The starting design is a 71-residue helical minibinder that finds no well-defined position on its target, the nucleoside diphosphate kinase regulator from Burkholderiaceae. None of the binders described here has been made or assayed, so all structures and effects on binding are predictions.

Target sequence, possibly one domain of the protein: MTATKTNTATLYLTELDVTRLERIASRADSAQLEDMLDSLLARATIVAPEEIPTDVVTMNTRLVCNLPGEQAPRNWTLVYPDAADFDAGRLSVLSPVGQALLGARAGQTVSYRLPDGREQQVSVAGIAFQPEASGQYTL

Starting design: MTKKELKLALNQQLRLFTPAYFRIKKRGKGADNSADLLKIASALQKMYEIIKESGHSIEDVIEIFEKFFNQ

The predicted pose of the binder on its target:
């Protein structure tokens, strides 16, 4: 008898974020982005932007993350690839960590795989700004 | 299930179906299309289940498909 963790938060995505990612994938002819979308669409619950729970990491969400072995939290904004600037804290959704963060919930720990094959974890300590929670459904 | 919810659920499966279809078409008959054929079959099965459970008319379903493919 398994007596342990209730798991798996529902993976939510907004329809707008999916549409924009599809548009980018089509324009770039990007197999990487197509593979990401197939994986997300296979398991996500897609909702209208105004119906997304306020604790979900959506595109353009600013989040506070904790990484193993680091004392200070990281502040990242999850962005589309053309807006990425890691030094400025704008994390591309195409990065391994970005892919793991899209659809994650505040309080969740997610895992992602580095290019060298190591598995890393990141904890979502909080959401500092979700566009949808502030009524910005088309940001 | 509302009509809005039905549209979102069916469009999700059409978004899985359509790229897989075009990948098969691009690769051609002689290539290994097993993975994309499975994605198509899975999407079709899920669409059937969604429609069956939805409580909506066939006319609502047809309208949703027409709007998706005419965009």
């Amino acid at each position: 008898m398994t007596a342990t963790k209730t798991n798996t938060a529902t993976l939510y995505l907004t329809e707008l974020d999916v549409t924009r990612l599809e548009r980018i994938a089509s324009r770039a002819d990007s197999a990487q982005l197509e593979d990401m979308l197939d994986s997300l669409l296979a398991r996500a619950t897609i909702v209208a932007p105004e119906e997304i729970p306020t604790d979900v990491v959506t595109m353009n969400t600013r989040l506070v993350c904790n990484l193993p072995g680091e004392q200070a939290p990281r502040n990242w904004t999850l962005v589309y690839p053309d807006a990425a600037d890691f030094d400025a804290g704008r994390l591309s959704v195409l990065s391994p960590v970005g892919q793991a963060l899209l659809g994650a919930r505040a309080g969740q720990t997610v895992s992602y795989r580095l290019p060298d094959g190591r598995e890393q974890q990141v904890s979502v300590a909080g959401i500092a700004f979700q566009p949808e929670a502030s009524g910005q459904y088309t940001l | 299930m509302t009509k809005k919810e039905l549209k979102l659920a069916l469009n999700q499966q059409l978004r899985l179906f359509t790229p897989a279809y075009f990948r098969i078409k691009k690769r051609g008959k002689g290539a290994d299309n097993s993975a994309d054929l499975l994605k198509i079959a899975s999407a079709l099965q899920k669409m059937y289940e969604i429609i069956k459970e939805s409580g909506h008319s066939i006319e609502d379903v047809i309208e949703i498909f027409e709007k998706f493919f005419n965009q």

Each variant is compared with the parent sequence, the best design up to that point. Substitutions are always in the binder.

With K4Q/K7R, in the first helix, computed binding goes up. The binder now takes a defined position, with R7 forming a salt bridge to target E15 and Q4 grazing target A48. Arginine keeps lysine's charge but offers a broad, flat group suited to pairing with a carboxylate. That may anchor the helix, though Q4 could also contribute. Both substitutions enter the parent sequence.

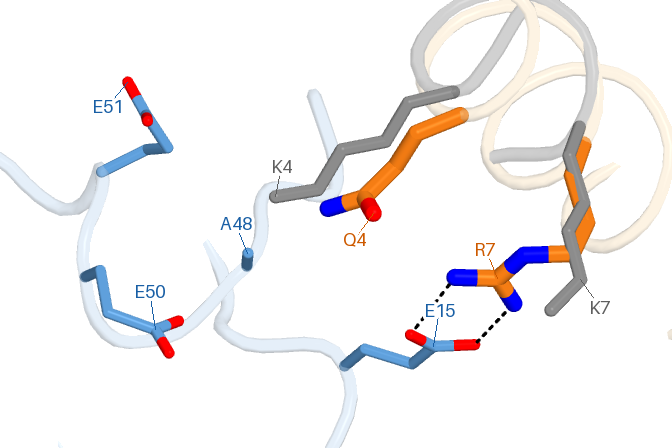
K4Q/K7R near target E15, A48, E50 and E51, with old side chains gray, new ones orange and target residues blue. In every panel, a dashed line is a polar contact in that particular model; the text counts only contacts that most of the models share.

Q4R/R7L sends computed binding sharply down, and the binder loses its defined position. Leucine cannot replace the salt bridge from R7 to target E15, and an arginine at position 4, where glutamine brushed target A48, evidently does not compensate. Where the charge sits seems to matter.

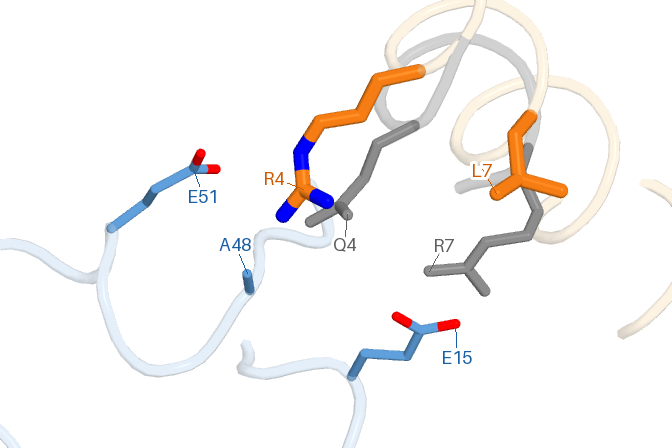
Q4R/R7L with target E15, A48 and E51.

For Q12F/R23S, computed binding goes far down, leaving no reliable binding mode. In the parent sequence, Q12 hydrogen-bonds to the backbone of target L41 and A44 and rests against I46, while R23, further along the first helix, pairs with target E34 and D38. Phenylalanine cannot make those hydrogen bonds, and serine is short and uncharged. Either loss could be responsible.

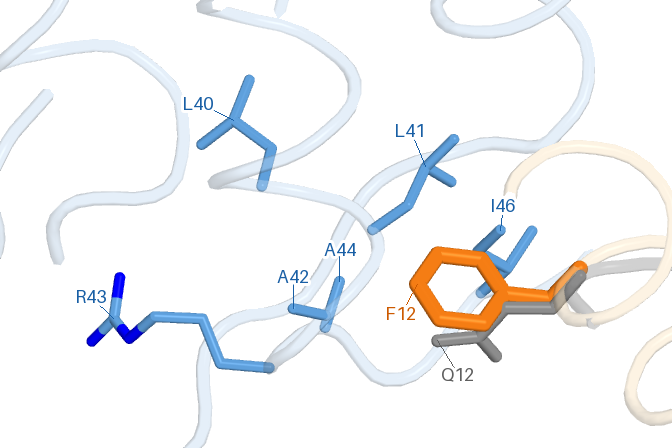
Q12F, laid onto the earlier design's pose, with target L41, A44 and I46.

Computed binding goes steeply down with R15V/P19S, and the complex becomes uncertain. Binder R15 uses its whole length: the tip forms salt bridges with target E15 and E22 and a hydrogen bond with T19, while the side chain lies against V18 and E22. Valine has neither the reach nor the charge. Binder P19 makes no lasting contact, although replacing a proline may alter the shape of the helix.

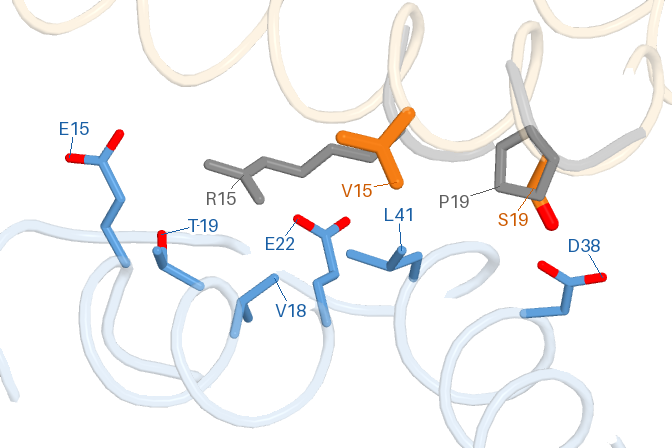
R15V/P19S, laid onto the earlier design's pose, with target E15, V18, T19 and E22.

F22R/K39R brings computed binding up, and both substitutions are kept. On the second helix, R39 preserves the salt bridge that lysine made to target D38. Binder position 22 has no consistent contact before or after. Added positive charge may suit this acidic surface, but the contacts do not show which substitution helps.

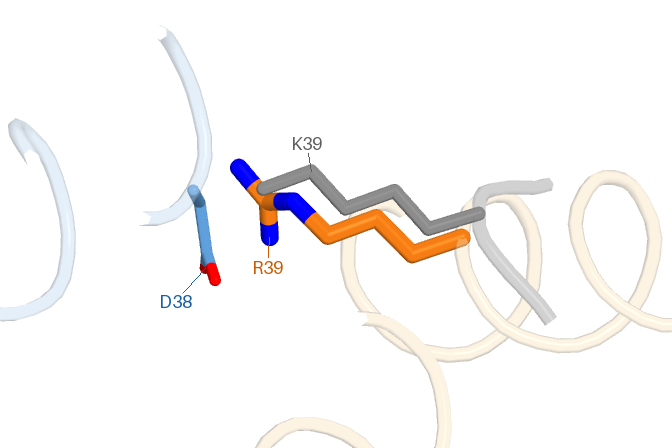
K39R with target D38.

Under K29P/F65I/E66K, computed binding goes up, and all three are carried forward. Binder position 29 lies in a loop and positions 65 and 66 in the third helix, and none engages the target in either design. Proline might stiffen the loop, but the interface offers no explanation.

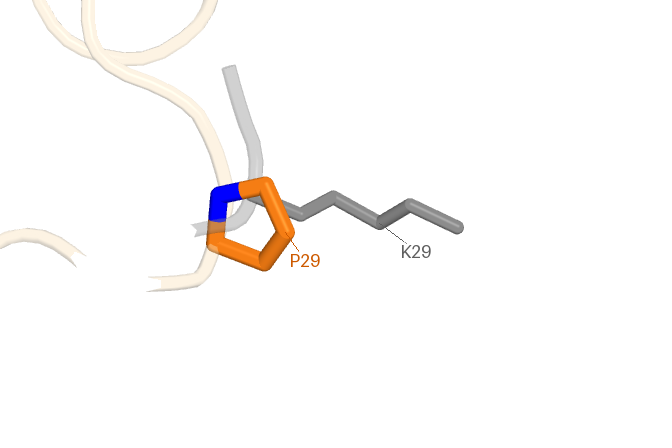
K29P, with no target residue close enough to be drawn.

A9L/S42T moves computed binding up and joins the parent sequence. Neither binder position, in the first and second helices respectively, holds a contact with the target before or after. Elsewhere, binder R15 now also leans on target L41, so the larger side chains may act indirectly by adjusting how the helices sit.

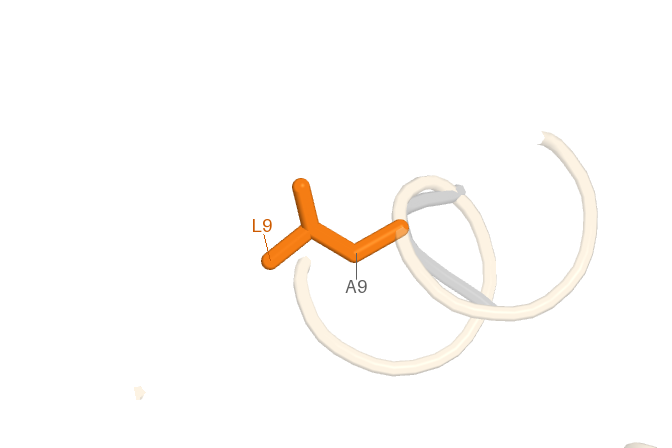
A9L, with no target residue near enough to appear.

With R15Q/L16K/R39Q, computed binding goes down heavily and no dependable placement remains. The glutamines remove the charges that paired binder R15 with target E15 and E22, and binder R39 with target D38. Lysine also puts a charge where binder L16 lay against target D38 and the nonpolar L41. The damage cannot be assigned to any one substitution.

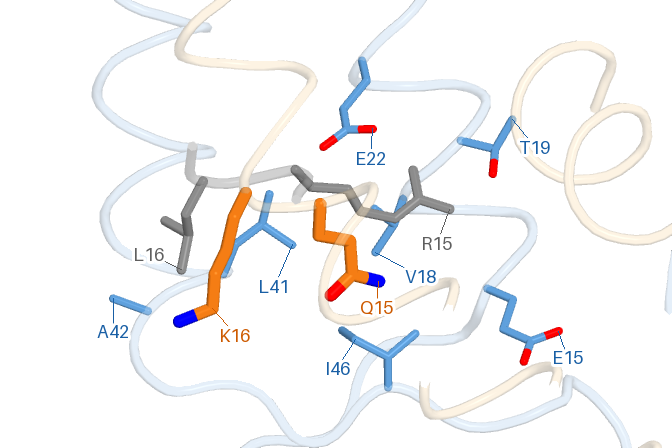
R15Q/L16K with target E15, V18, T19, E22 and L41.

L8M/L16F takes computed binding far down, and the binder no longer settles on the target. Its L8 had rested against target E15, and its L16 against target D38 and L41. Both replacements are hydrophobic, which suggests that shape matters at one or both sites: methionine is longer and more flexible than leucine, and phenylalanine is bulkier.

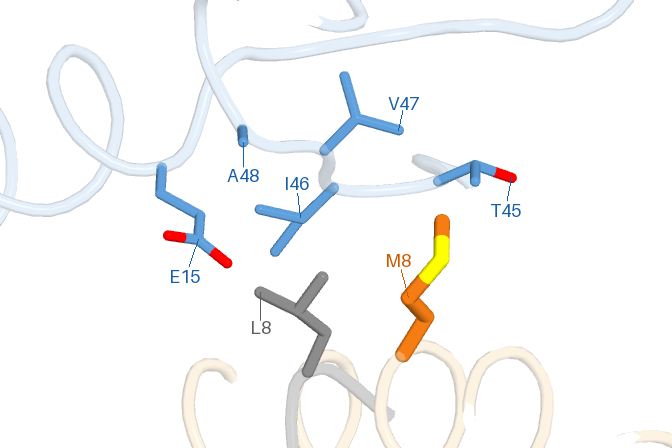
L8M with target E15, I46, V47 and A48.

Computed binding goes up with K3L/N11F/L38A, and the three substitutions are retained. Binder F11 only skims target E15, as asparagine did, and binder positions 3 and 38 make no regular contact either way. Binder R15 even loses its contact with target L41. The gain is not explained by the contacts.

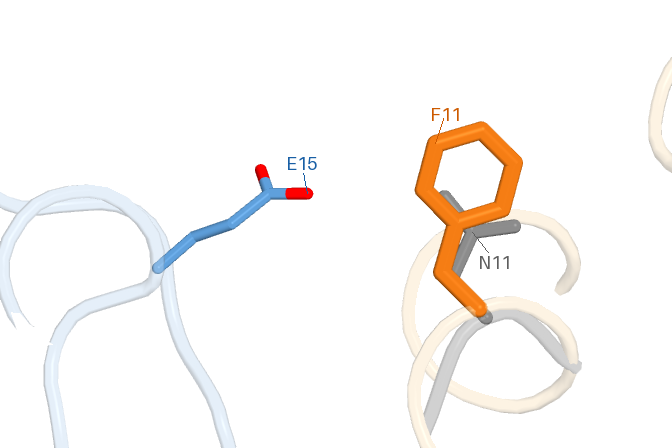
N11F with target E15.

For Q12M/L16V, computed binding goes a long way down, and the binding mode is lost. Methionine could still lie against target I46, but it lacks the amide with which Q12 bonds to the backbone of target L41 and A44. Valine is shorter than leucine and less favorable in a helix, and may fall short of target D38 and L41.

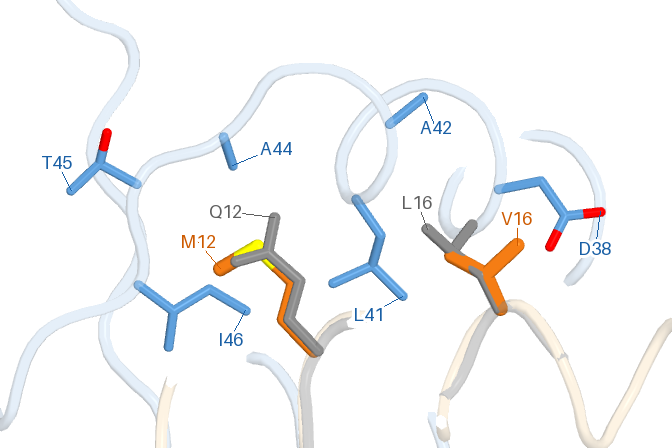
Q12M/L16V, laid onto the earlier design's pose, with target D38, L41, A44 and I46.

R7H/L8M drives computed binding sharply down, with no convincing complex. Both parent residues meet target E15, R7 through a salt bridge and L8 through close packing. Histidine is shorter than arginine and mostly neutral, so it is unlikely to keep the bridge. Methionine at position 8 has again accompanied a large drop, though it has not been tried alone.

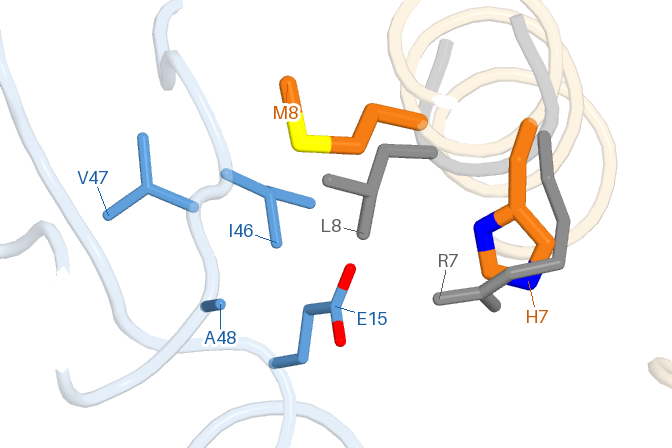
R7H/L8M with target E15, I46, V47 and A48.

With F11K/Q12K/R15K, computed binding goes far down and the binder's position becomes unclear. Binder F11 had only a glancing contact with target E15, but replacing Q12 removes the amide that bonds to the target backbone. Lysine at position 15 keeps the charge, yet may span target E15 and E22 less well than arginine. Adding positive charge is evidently not enough, even against an acidic surface.

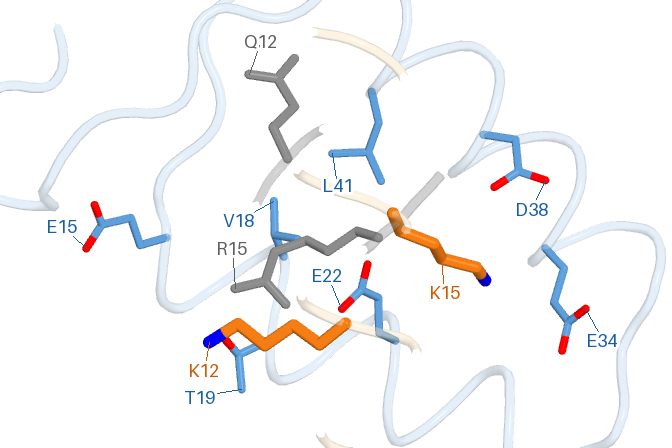
Q12K/R15K with target E15, V18, E22 and L41.

Q12S/R39K sends computed binding steeply down. Here the binder stays in place, so the loss can be inspected. Its K39 still pairs with target D38, whereas S12 merely brushes target L41, A44 and I46, without the backbone hydrogen bonds. A salt bridge from binder K26 to target D29 also disappears. Since earlier parent sequences tolerated K39, serine's short reach is the likelier cause.

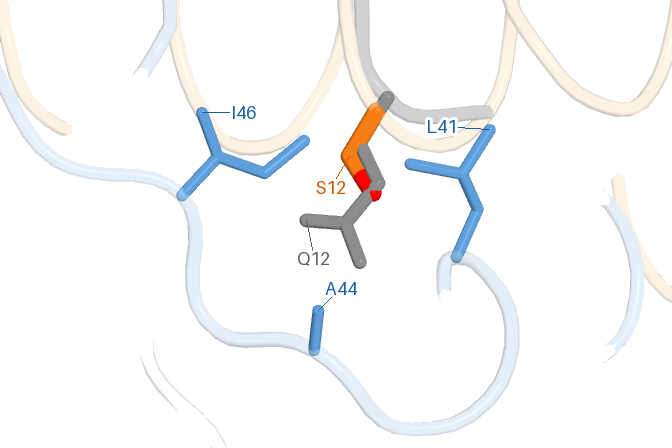
Q12S with target L41, A44 and I46.

Computed binding goes down by a wide margin with L16K/R22T/R23D, and no clear arrangement survives. In the parent sequence, binder R22 now pairs with target E34, and binder R23 with E34 and D38. Threonine removes one positive charge and aspartate reverses the other, probably repelling these carboxylates. Lysine meanwhile replaces the leucine that covered target L41.

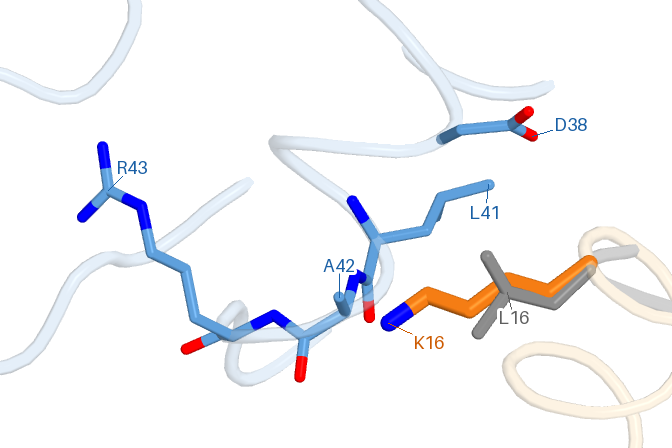
L16K, laid onto the earlier design's pose, with target D38, L41 and A42.

R7K/R15Y/K46M pulls computed binding far down, leaving the binder without a settled position. Lysine at position 7, as in the starting design, may hold target E15 less well than arginine. Tyrosine cannot reproduce the salt bridges from binder R15 to target E15 and E22. Binder K46, on the second helix, had only grazed target A42, so its replacement seems the least likely cause.

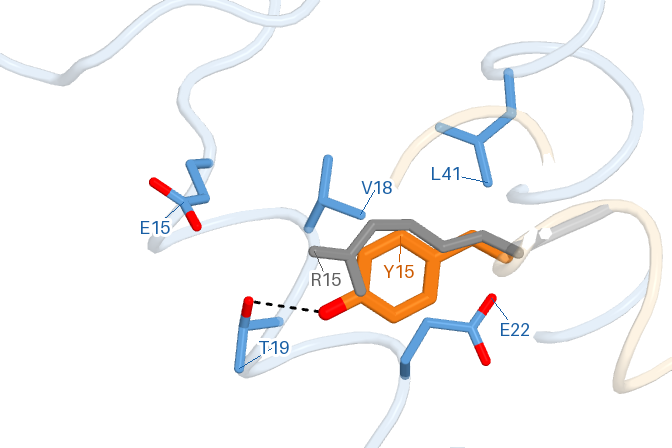
R15Y with target E15, V18, T19, E22 and L41.

The best design is the K3L/N11F/L38A variant, which also carries K4Q/K7R, F22R/K39R, K29P/F65I/E66K and A9L/S42T. Its computed binding is far above that of the starting design, and its interface is modelled with confidence.

Final design: MTLQELRLLLFQQLRLFTPAYRRIKKRGPGADNSADLARIATALQKMYEIIKESGHSIEDVIEIIKKFFNQ

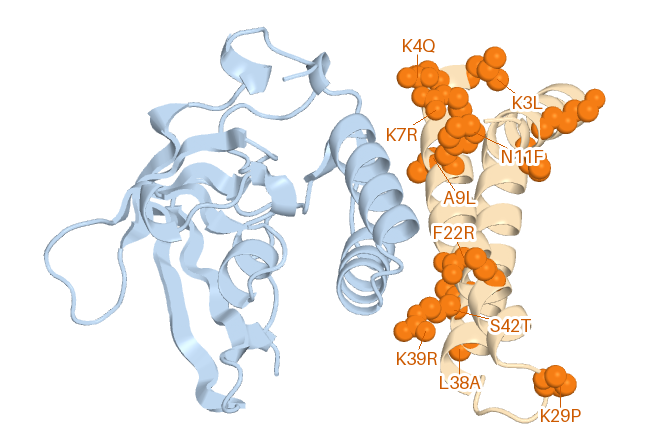
The whole final complex, with the target pale blue, the binder pale orange and side chains that differ from the start as orange spheres.

The predictions favor a binder whose first helix presents long, positive side chains to the target's acidic residues: R7 to E15, R15 to E15 and E22, R22 to E34, R23 to E34 and D38, and K26 to D29. From the second helix, arginine or lysine at position 39 reaches target D38. Among these charges, the predictions favor glutamine at binder position 12, bonding to the backbone of target L41 and A44, and leucines at positions 8 and 16, the first against target E15 and the second against D38 and L41.

They disfavor variants that replace Q12, reshape either leucine, or shorten, neutralize or reverse the charged side chains at binder positions 7, 15 and 23. Because substitutions came in groups, each of these preferences is an inference. Binder D36 remains close to the like charge of target D38, a possible repulsion that no variant examines.